# Substitutions in a minibinder against a Rhynchospora CSN8/PSMD8/EIF3K domain-containing protein

Target sequence: MVSDGAHFYDIAQTAQKEKCFLLPHVDVGREREKSLSCEIRKLGATMDLSQLHNALSSQSFDKVADICDELILHVASTGVGYQEEWPYAIHLLGHLYINDLNSARFLWKSVPQSIKEARPELVAAWKIGQCLWTKDYAGVYNAVQGFDWSPETSGIVTSFLENYRKKMFDLLTFAYSTIIISDVAHFMGMSEEDATKYAVEHGWSLDVPSKMLTVEKPKITTEQKVDSSKLQRLTEFVFHLEN

Starting binder: MTFEEIAERLLEIARKAASADELAAQAREFLADEPGYELYIIKNGGNEALVTVFEIDDDDDDDYYKEFRFIYFRKDQ

A model of the two together, with the target as the first chain:
Amino acid sequence: MVSDGAHFYDIAQTAQKEKCFLLPHVDVGREREKSLSCEIRKLGATMDLSQLHNALSSQSFDKVADICDELILHVASTGVGYQEEWPYAIHLLGHLYINDLNSARFLWKSVPQSIKEARPELVAAWKIGQCLWTKDYAGVYNAVQGFDWSPETSGIVTSFLENYRKKMFDLLTFAYSTIIISDVAHFMGMSEEDATKYAVEHGWSLDVPSKMLTVEKPKITTEQKVDSSKLQRLTEFVFHLEN
Amino acid sequence: MTFEEIAERLLEIARKAASADELAAQAREFLADEPGYELYIIKNGGNEALVTVFEIDDDDDDDYYKEFRFIYFRKDQ
Repeated sequence: MVSDGAHFYDIAQTAQKEKCFLLPHVDVGREREKSLSCEIRKLGATMDLSQLHNALSSQSFDKVADICDELILHVASTGVGYQEEWPYAIHLLGHLYINDLNSARFLWKSVPQSIKEARPELVAAWKIGQCLWTKDYAGVYNAVQGFDWSPETSGIVTSFLENYRKKMFDLLTFAYSTIIISDVAHFMGMSEEDATKYAVEHGWSLDVPSKMLTVEKPKITTEQKVDSSKLQRLTEFVFHLEN
Repeated sequence: MTFEEIAERLLEIARKAASADELAAQAREFLADEPGYELYIIKNGGNEALVTVFEIDDDDDDDYYKEFRFIYFRKDQ
């Protein structure tokens, strides 16, 4: 007699040297998980988040996406209902941290609606992803700064934003010989005062009457003037180089 | 093709695939000619993959009409 999840699991154990093990009819995170989770809990199958927690505490945020992907593969293969305990926001932020917008978007799509409605931090994390997906690069700062992040997520979000600002500043350094203070403030998600301080600390010169900053180029860089449309294209390359 | 036909064909590809990498390559090649569907694959070291196919919702890029998901697991010698 064929049962939904248990039959596929039994087939895989019997044919361990031959074929791929498939769970084709389990609607993961839907109504059938209740019966499977009860039986598997009795067998001691638990989700082990220790590797994830270690990566977060050691600030190895670049490893978060891979750790979560490995764990979800193992958990999904057991047929255990994991959806209420899964760290969706951390997983999503992990993909955003490594600039993997495709995986972040598909992860968001795969999250049940009831979970999205119950978890405002997950929604806030996806708002960052939406800004990147729609190329609203200045909006990223509002999405990060407009939410009160939990202790668990604040580290990866803060590090993400620091890296994002560094990438943006490097693009401006590459793209411009001169740029208006207000434009630097816009691209960097800062006040004009803070943007000026940041640029001057990095060697740029300020012309007070014109409110223009003169970019300090690396000595060995081949220089060309780049307009704002070229900056848009370069930003798209840097943030979309990964498929 | 209908969503059900897409799902059946992906399972056939998975049954024949020698590795998660081969499954991913063949699944992507297959869906390249099938507008209206998107494919998402999580995989490791050639042995395991979690495969999801979405029927695209043209009105909402962040949503879908139908989802089919399966786990590929190969016990190699």

All structures and binding outcomes here are computed estimates, and none has been measured.

## Candidate 1

Lys43Pro is predicted to diminish binding sharply. Lys43, in the binder's first strand, only grazes target Leu73, yet with proline the binder has no reliable placement. Proline lacks a backbone NH and probably disrupts the strand.

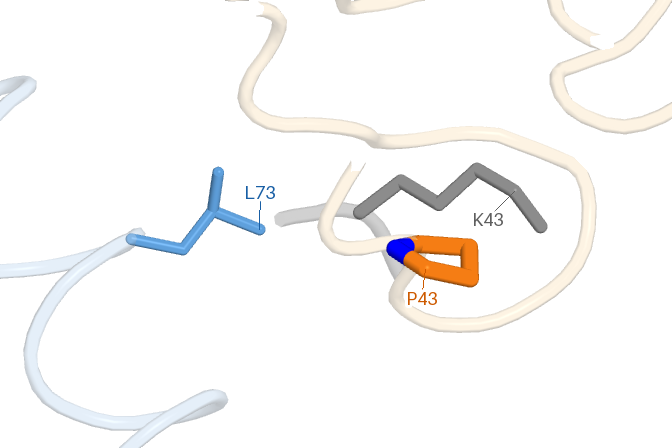
Lys43Pro near target Leu73, with the old side chain gray, the new one orange and target residues blue. The close-ups each come from a single predicted structure, whose polar contacts are dashed; the text counts only contacts that most of the models share.

## Candidate 2

Asn44Lys is predicted to greatly diminish binding. The first-strand asparagine rests against target Leu73, whereas lysine only brushes Leu73 and Glu70. The binder shifts, and its Asp62 loses contact with target Trp126 and Gln130. In this pose, the new charge seems to lack a firm partner.

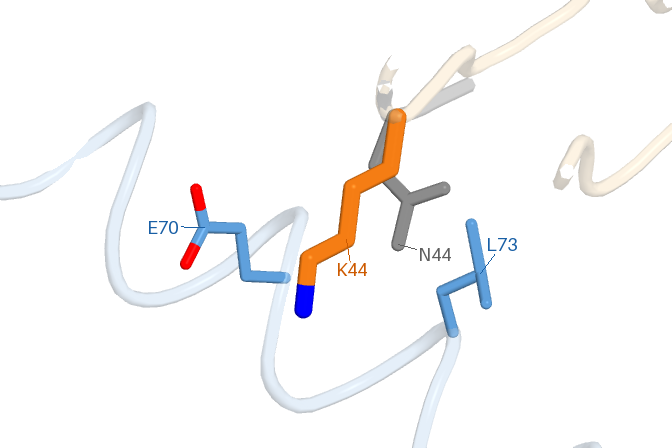
Asn44Lys with target Glu70 and Leu73.

## Candidate 3

With Tyr40Asn, predicted binding diminishes steeply. The first-strand tyrosine lies against target Ser103 and Phe106, and the variant has no dependable pose. The starting interface may rely on that broad ring, so the starting design stays.

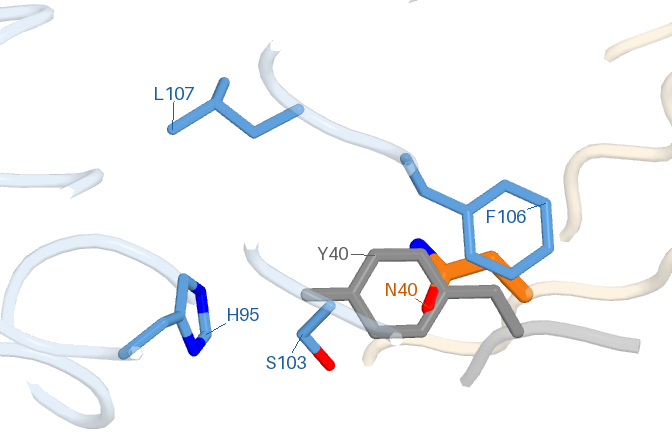
Tyr40Asn with target His95, Ser103, Phe106 and Leu107.

## Candidate 4

Ile71Met leaves predicted binding about the same. In the third strand, isoleucine contacts target Leu23 and Ser77. As the pose shifts, methionine also reaches target Phe21, Leu73 and Ala76 and forms a backbone hydrogen bond with Phe21. The wider reach brings no clear benefit, and isoleucine stays.

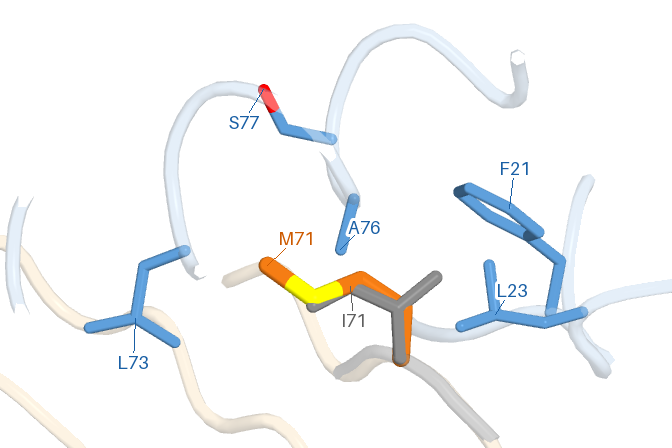
Ile71Met with target Phe21, Leu23, Leu73, Ala76 and Ser77, the old binder laid onto the new pose.

## Candidate 5

Asp62Asn/Tyr64Arg/Gln77Tyr is predicted to diminish binding. Binder loop residue 62 loses its hydrogen bonds to target Trp126 and Gln130, and residue 64 leaves target Lys109. Residue 77 has no lasting contact either way. The loop's weakened hold may explain the result, though the substitutions cannot be judged separately.

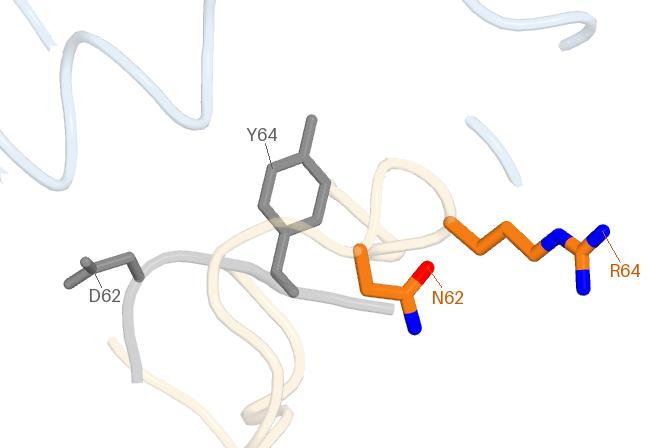
Asp62Asn and Tyr64Arg, with the old binder laid onto the new pose and no target residue close enough to draw.

## Candidate 6

Tyr65Glu/Phe73Trp/Arg74Gln is predicted to boost binding and becomes the best design so far. The contacts do not explain why. In the third strand, Phe73 had packed and hydrogen bonded with target Phe21, and Arg74 had grazed target Lys19 and Cys20. Neither replacement holds a stable contact, nor does loop residue 65. The pose shifts, bringing binder Ile71 against target Ala76.

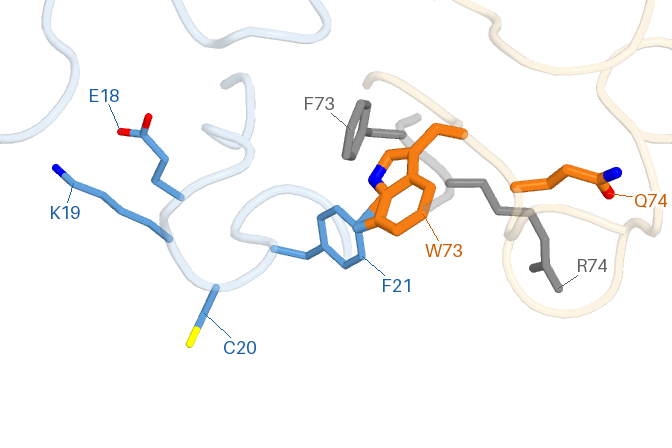
Phe73Trp and Arg74Gln with target Glu18, Lys19, Cys20 and Phe21.

## Candidate 7

On this new background, Asn44Lys is predicted to diminish binding. Lysine again loosens the contact with target Leu73, and binder Ile42 comes away from target Ile72 and Leu73. Disturbed packing along this helix is a plausible cause.

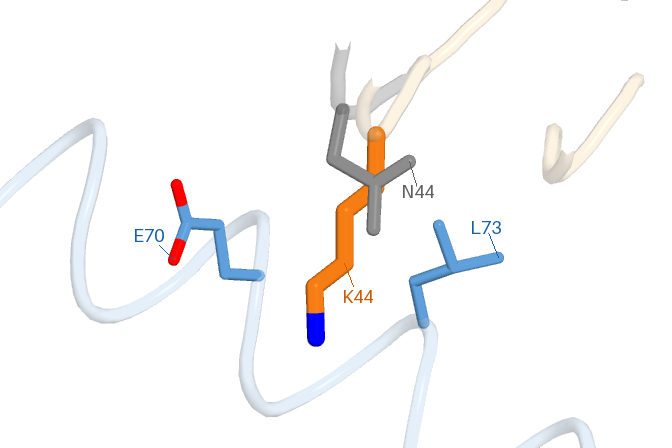
Asn44Lys beside target Glu70 and Leu73.

## Candidate 8

Glu48Gln is predicted to boost binding and is carried forward. The second-strand glutamate lies against target Leu73 and hydrogen bonds to Ser77, while glutamine touches both only lightly. In the shifted pose, binder Arg69 pairs its backbone with target Leu23, and binder Phe70 meets target Leu22. Shedding a charge beside the hydrophobic Leu73 may let the third strand settle better.

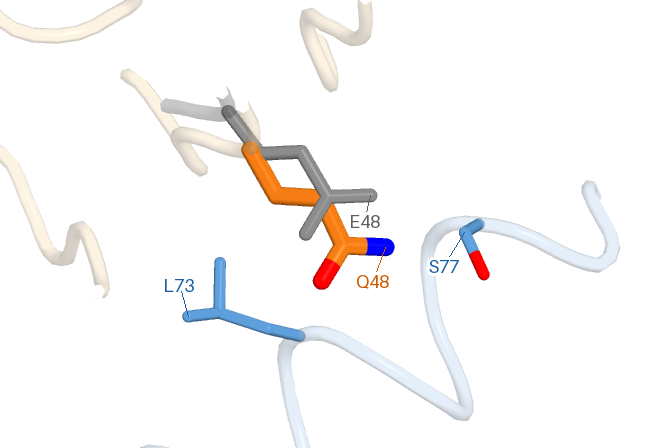
Glu48Gln with target Leu73 and Ser77.

## Candidate 9

For Glu4Arg/Leu11Phe/Glu38Asn, predicted binding is greatly diminished. In the binder's first helix, residue 4 loses target Phe8 while residue 11 gains target Leu23. In the first strand, Asn38 still contacts target Phe106 but gives up glutamate's salt bridges to Arg105 and Lys109. That loss is a likely contributor, although it is not tested alone.

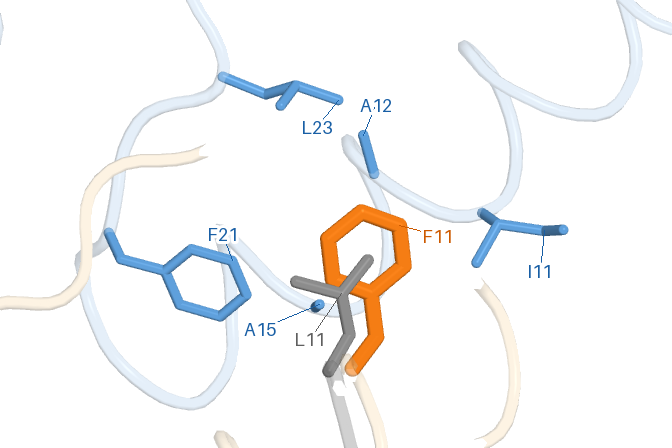
Leu11Phe with target Ile11, Ala12, Ala15, Phe21 and Leu23.

## Candidate 10

Phe70Gln is predicted to boost binding, making this the best design so far. The third-strand phenylalanine sits against target Leu22, whereas glutamine lies against target Leu23 and hydrogen bonds to it backbone to backbone. The pose shifts, bringing binder Leu11 onto target Cys20 and Phe21, and binder Ala14 onto Cys20. Removing the ring may permit a better fit, despite some contacts lost elsewhere.

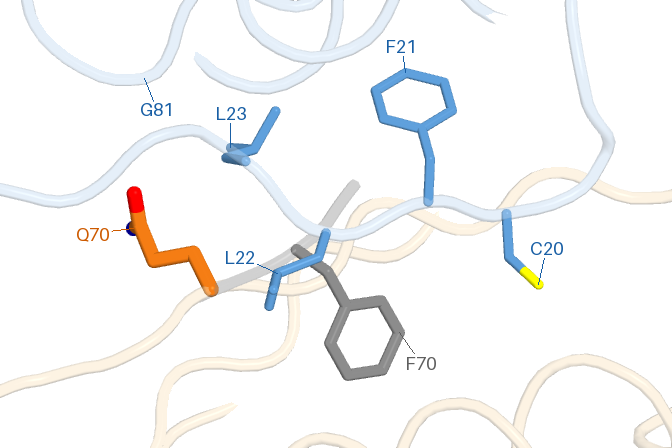
Phe70Gln with target Cys20, Phe21, Leu22, Leu23 and Gly81.

## Candidate 11

Gln48Leu is predicted to diminish binding. Glutamine now rests against target Leu73, which leucine scarcely reaches, and binder Glu67 loses its hold on target Val28. Since glutamine outperforms both glutamate and leucine, this site seems to prefer a neutral, polar side chain.

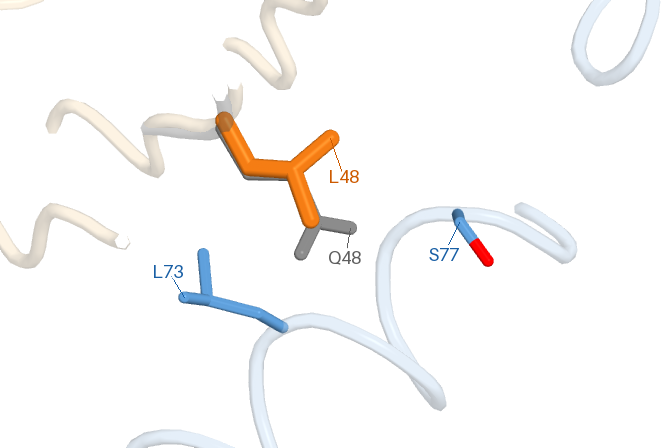
Gln48Leu with target Leu73 and Ser77.

## Candidate 12

Predicted binding is essentially unchanged by Phe68His. Either ring lies against target Ser110 from the third strand, suggesting tolerance of a smaller, more polar aromatic. Binder Arg69 gains a hydrogen bond to target His25 without clear advantage, and Phe68 stays.

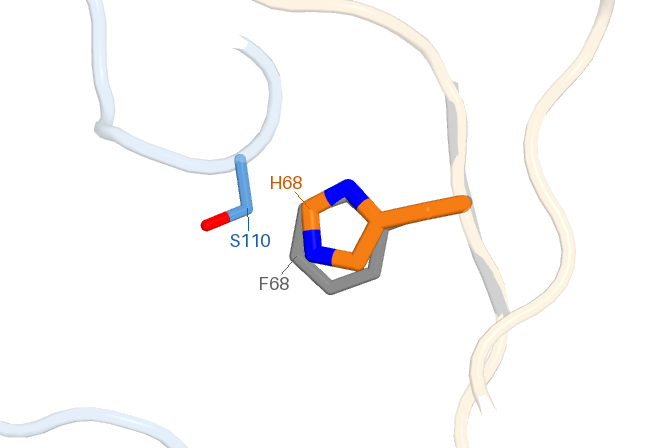
Phe68His with target Ser110.

## Candidate 13

Ala17Phe/Asn44Val/Glu65Leu is predicted to diminish binding. Loop residue 17 keeps its backbone hydrogen bond to target Lys19, and Val44 adds contact with target Leu73. Leu65 stays against target Pro112 but loses glutamate's hydrogen bond to the Gln113 backbone, while binder Leu50 leaves target Ala76. These losses may outweigh the added hydrophobic contact, but no single substitution can be blamed.

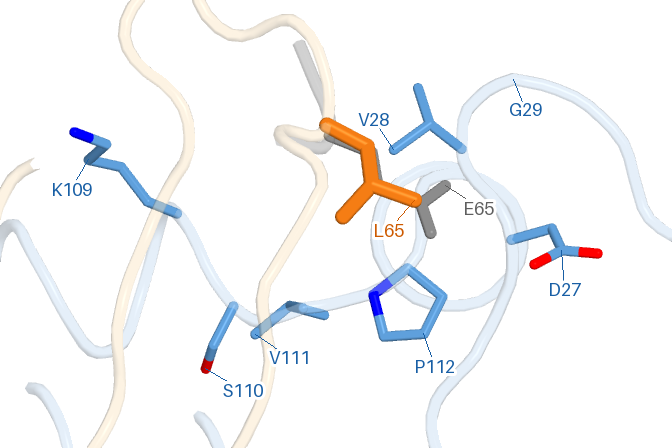
Glu65Leu with target Asp27, Val28, Lys109, Ser110, Val111 and Pro112.

## Candidate 14

Tyr40Asn/Asn44Lys/Lys66Ser makes little difference to predicted binding and is not kept. Asn40 retains target Phe106 but loses Ser103. Lys44 now forms a salt bridge with target Glu70, and loop residue Ser66 adds hydrogen bonds to target Lys109. The first two substitutions were costly alone in earlier designs, so their effects apparently depend on pose and neighbors.

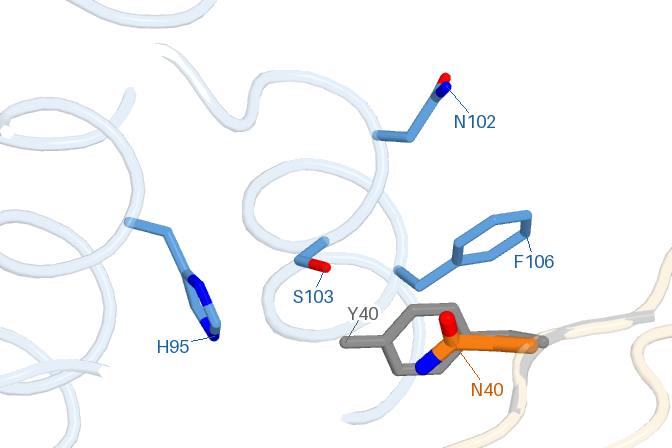
Tyr40Asn with target His95, Asn102, Ser103 and Phe106.

## Candidate 15

Tyr40Asn/Asn44Lys/Asp76Ser also leaves predicted binding roughly level. Residue 40 again loses target Ser103, and residue 44 pairs with target Glu70. Residue 76, in the binder's tail, trades contact with target Lys19 for a hydrogen bond to Glu18. Gains and losses may cancel, and the set is not adopted.

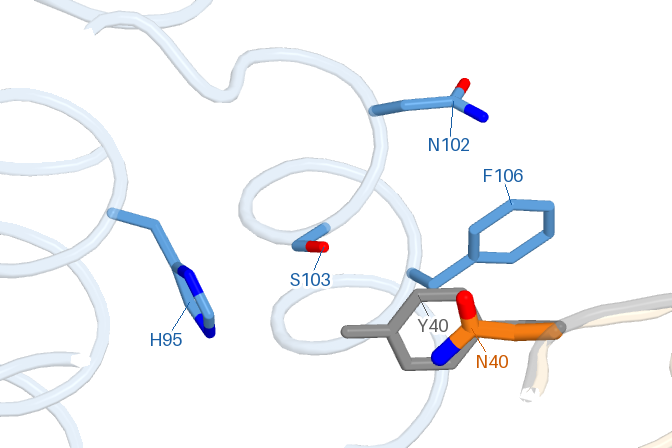
Tyr40Asn beside target His95, Asn102, Ser103 and Phe106.

## Candidate 16

With Lys66Tyr/Ile71Val/Asp76Ala, predicted binding holds about steady. Tyr66 keeps the contact with target Lys109, Val71 keeps that with target Leu22, and residue 76 moves from target Lys19 to Lys17. Largely preserved packing may explain the similar result, and the best design so far stands.

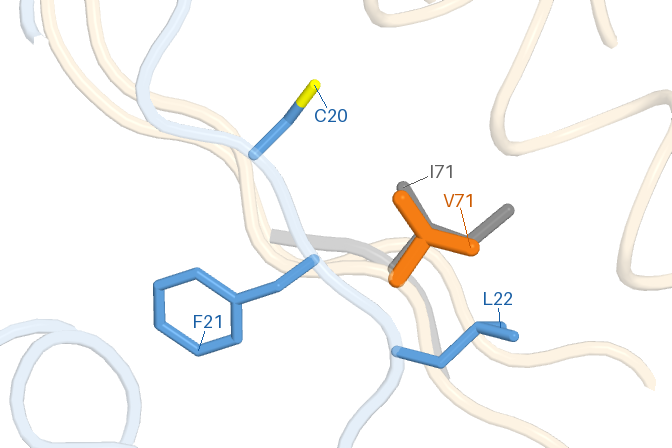
Ile71Val with target Cys20, Phe21 and Leu22.

## The overall best design

Candidate 10 carries Glu48Gln/Tyr65Glu/Phe70Gln/Phe73Trp/Arg74Gln. It has a confidently modelled interface and is predicted to bind far better than the starting design.

Final binder: MTFEEIAERLLEIARKAASADELAAQAREFLADEPGYELYIIKNGGNQALVTVFEIDDDDDDDYEKEFRQIYWQKDQ

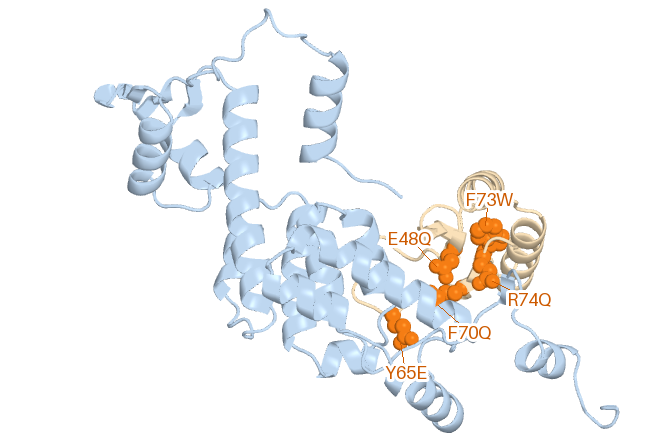
The final complex, with the target pale blue, the binder pale orange and side chains that differ from the start as orange spheres.

## What this target wants

The predictions favor a binder strand that pairs with the target's backbone from Lys19 to Leu23, here through Gln70, Tyr72 and Gln74. Glutamine is preferred to phenylalanine at binder position 70. Binder Leu11, Ala14, Ile71 and Trp73 supply hydrophobic cover for target Cys20 to Leu22.

Along the target helix from Asp69 to Ser77, the model places hydrophobic side chains at binder positions 42 and 50, and favors neutral, polar glutamine at 48. On the helix from Ser103 to Ser110, it places aromatics at binder positions 40, 54 and 68, with acidic Glu38 facing target Arg105 and Lys109. Binder Glu65 adds a hydrogen bond to the target's Gln113 backbone.

The predictions argue against proline at binder position 43, leucine at 48 and, less certainly, losing the acid at 38 or 65. Asparagine at 40 and lysine at 44 are tolerated only in later combinations and bring no gain. Extra contacts alone do not reliably boost predicted binding, and every accepted change comes with a shift in pose, so each substitution is best judged across the whole interface.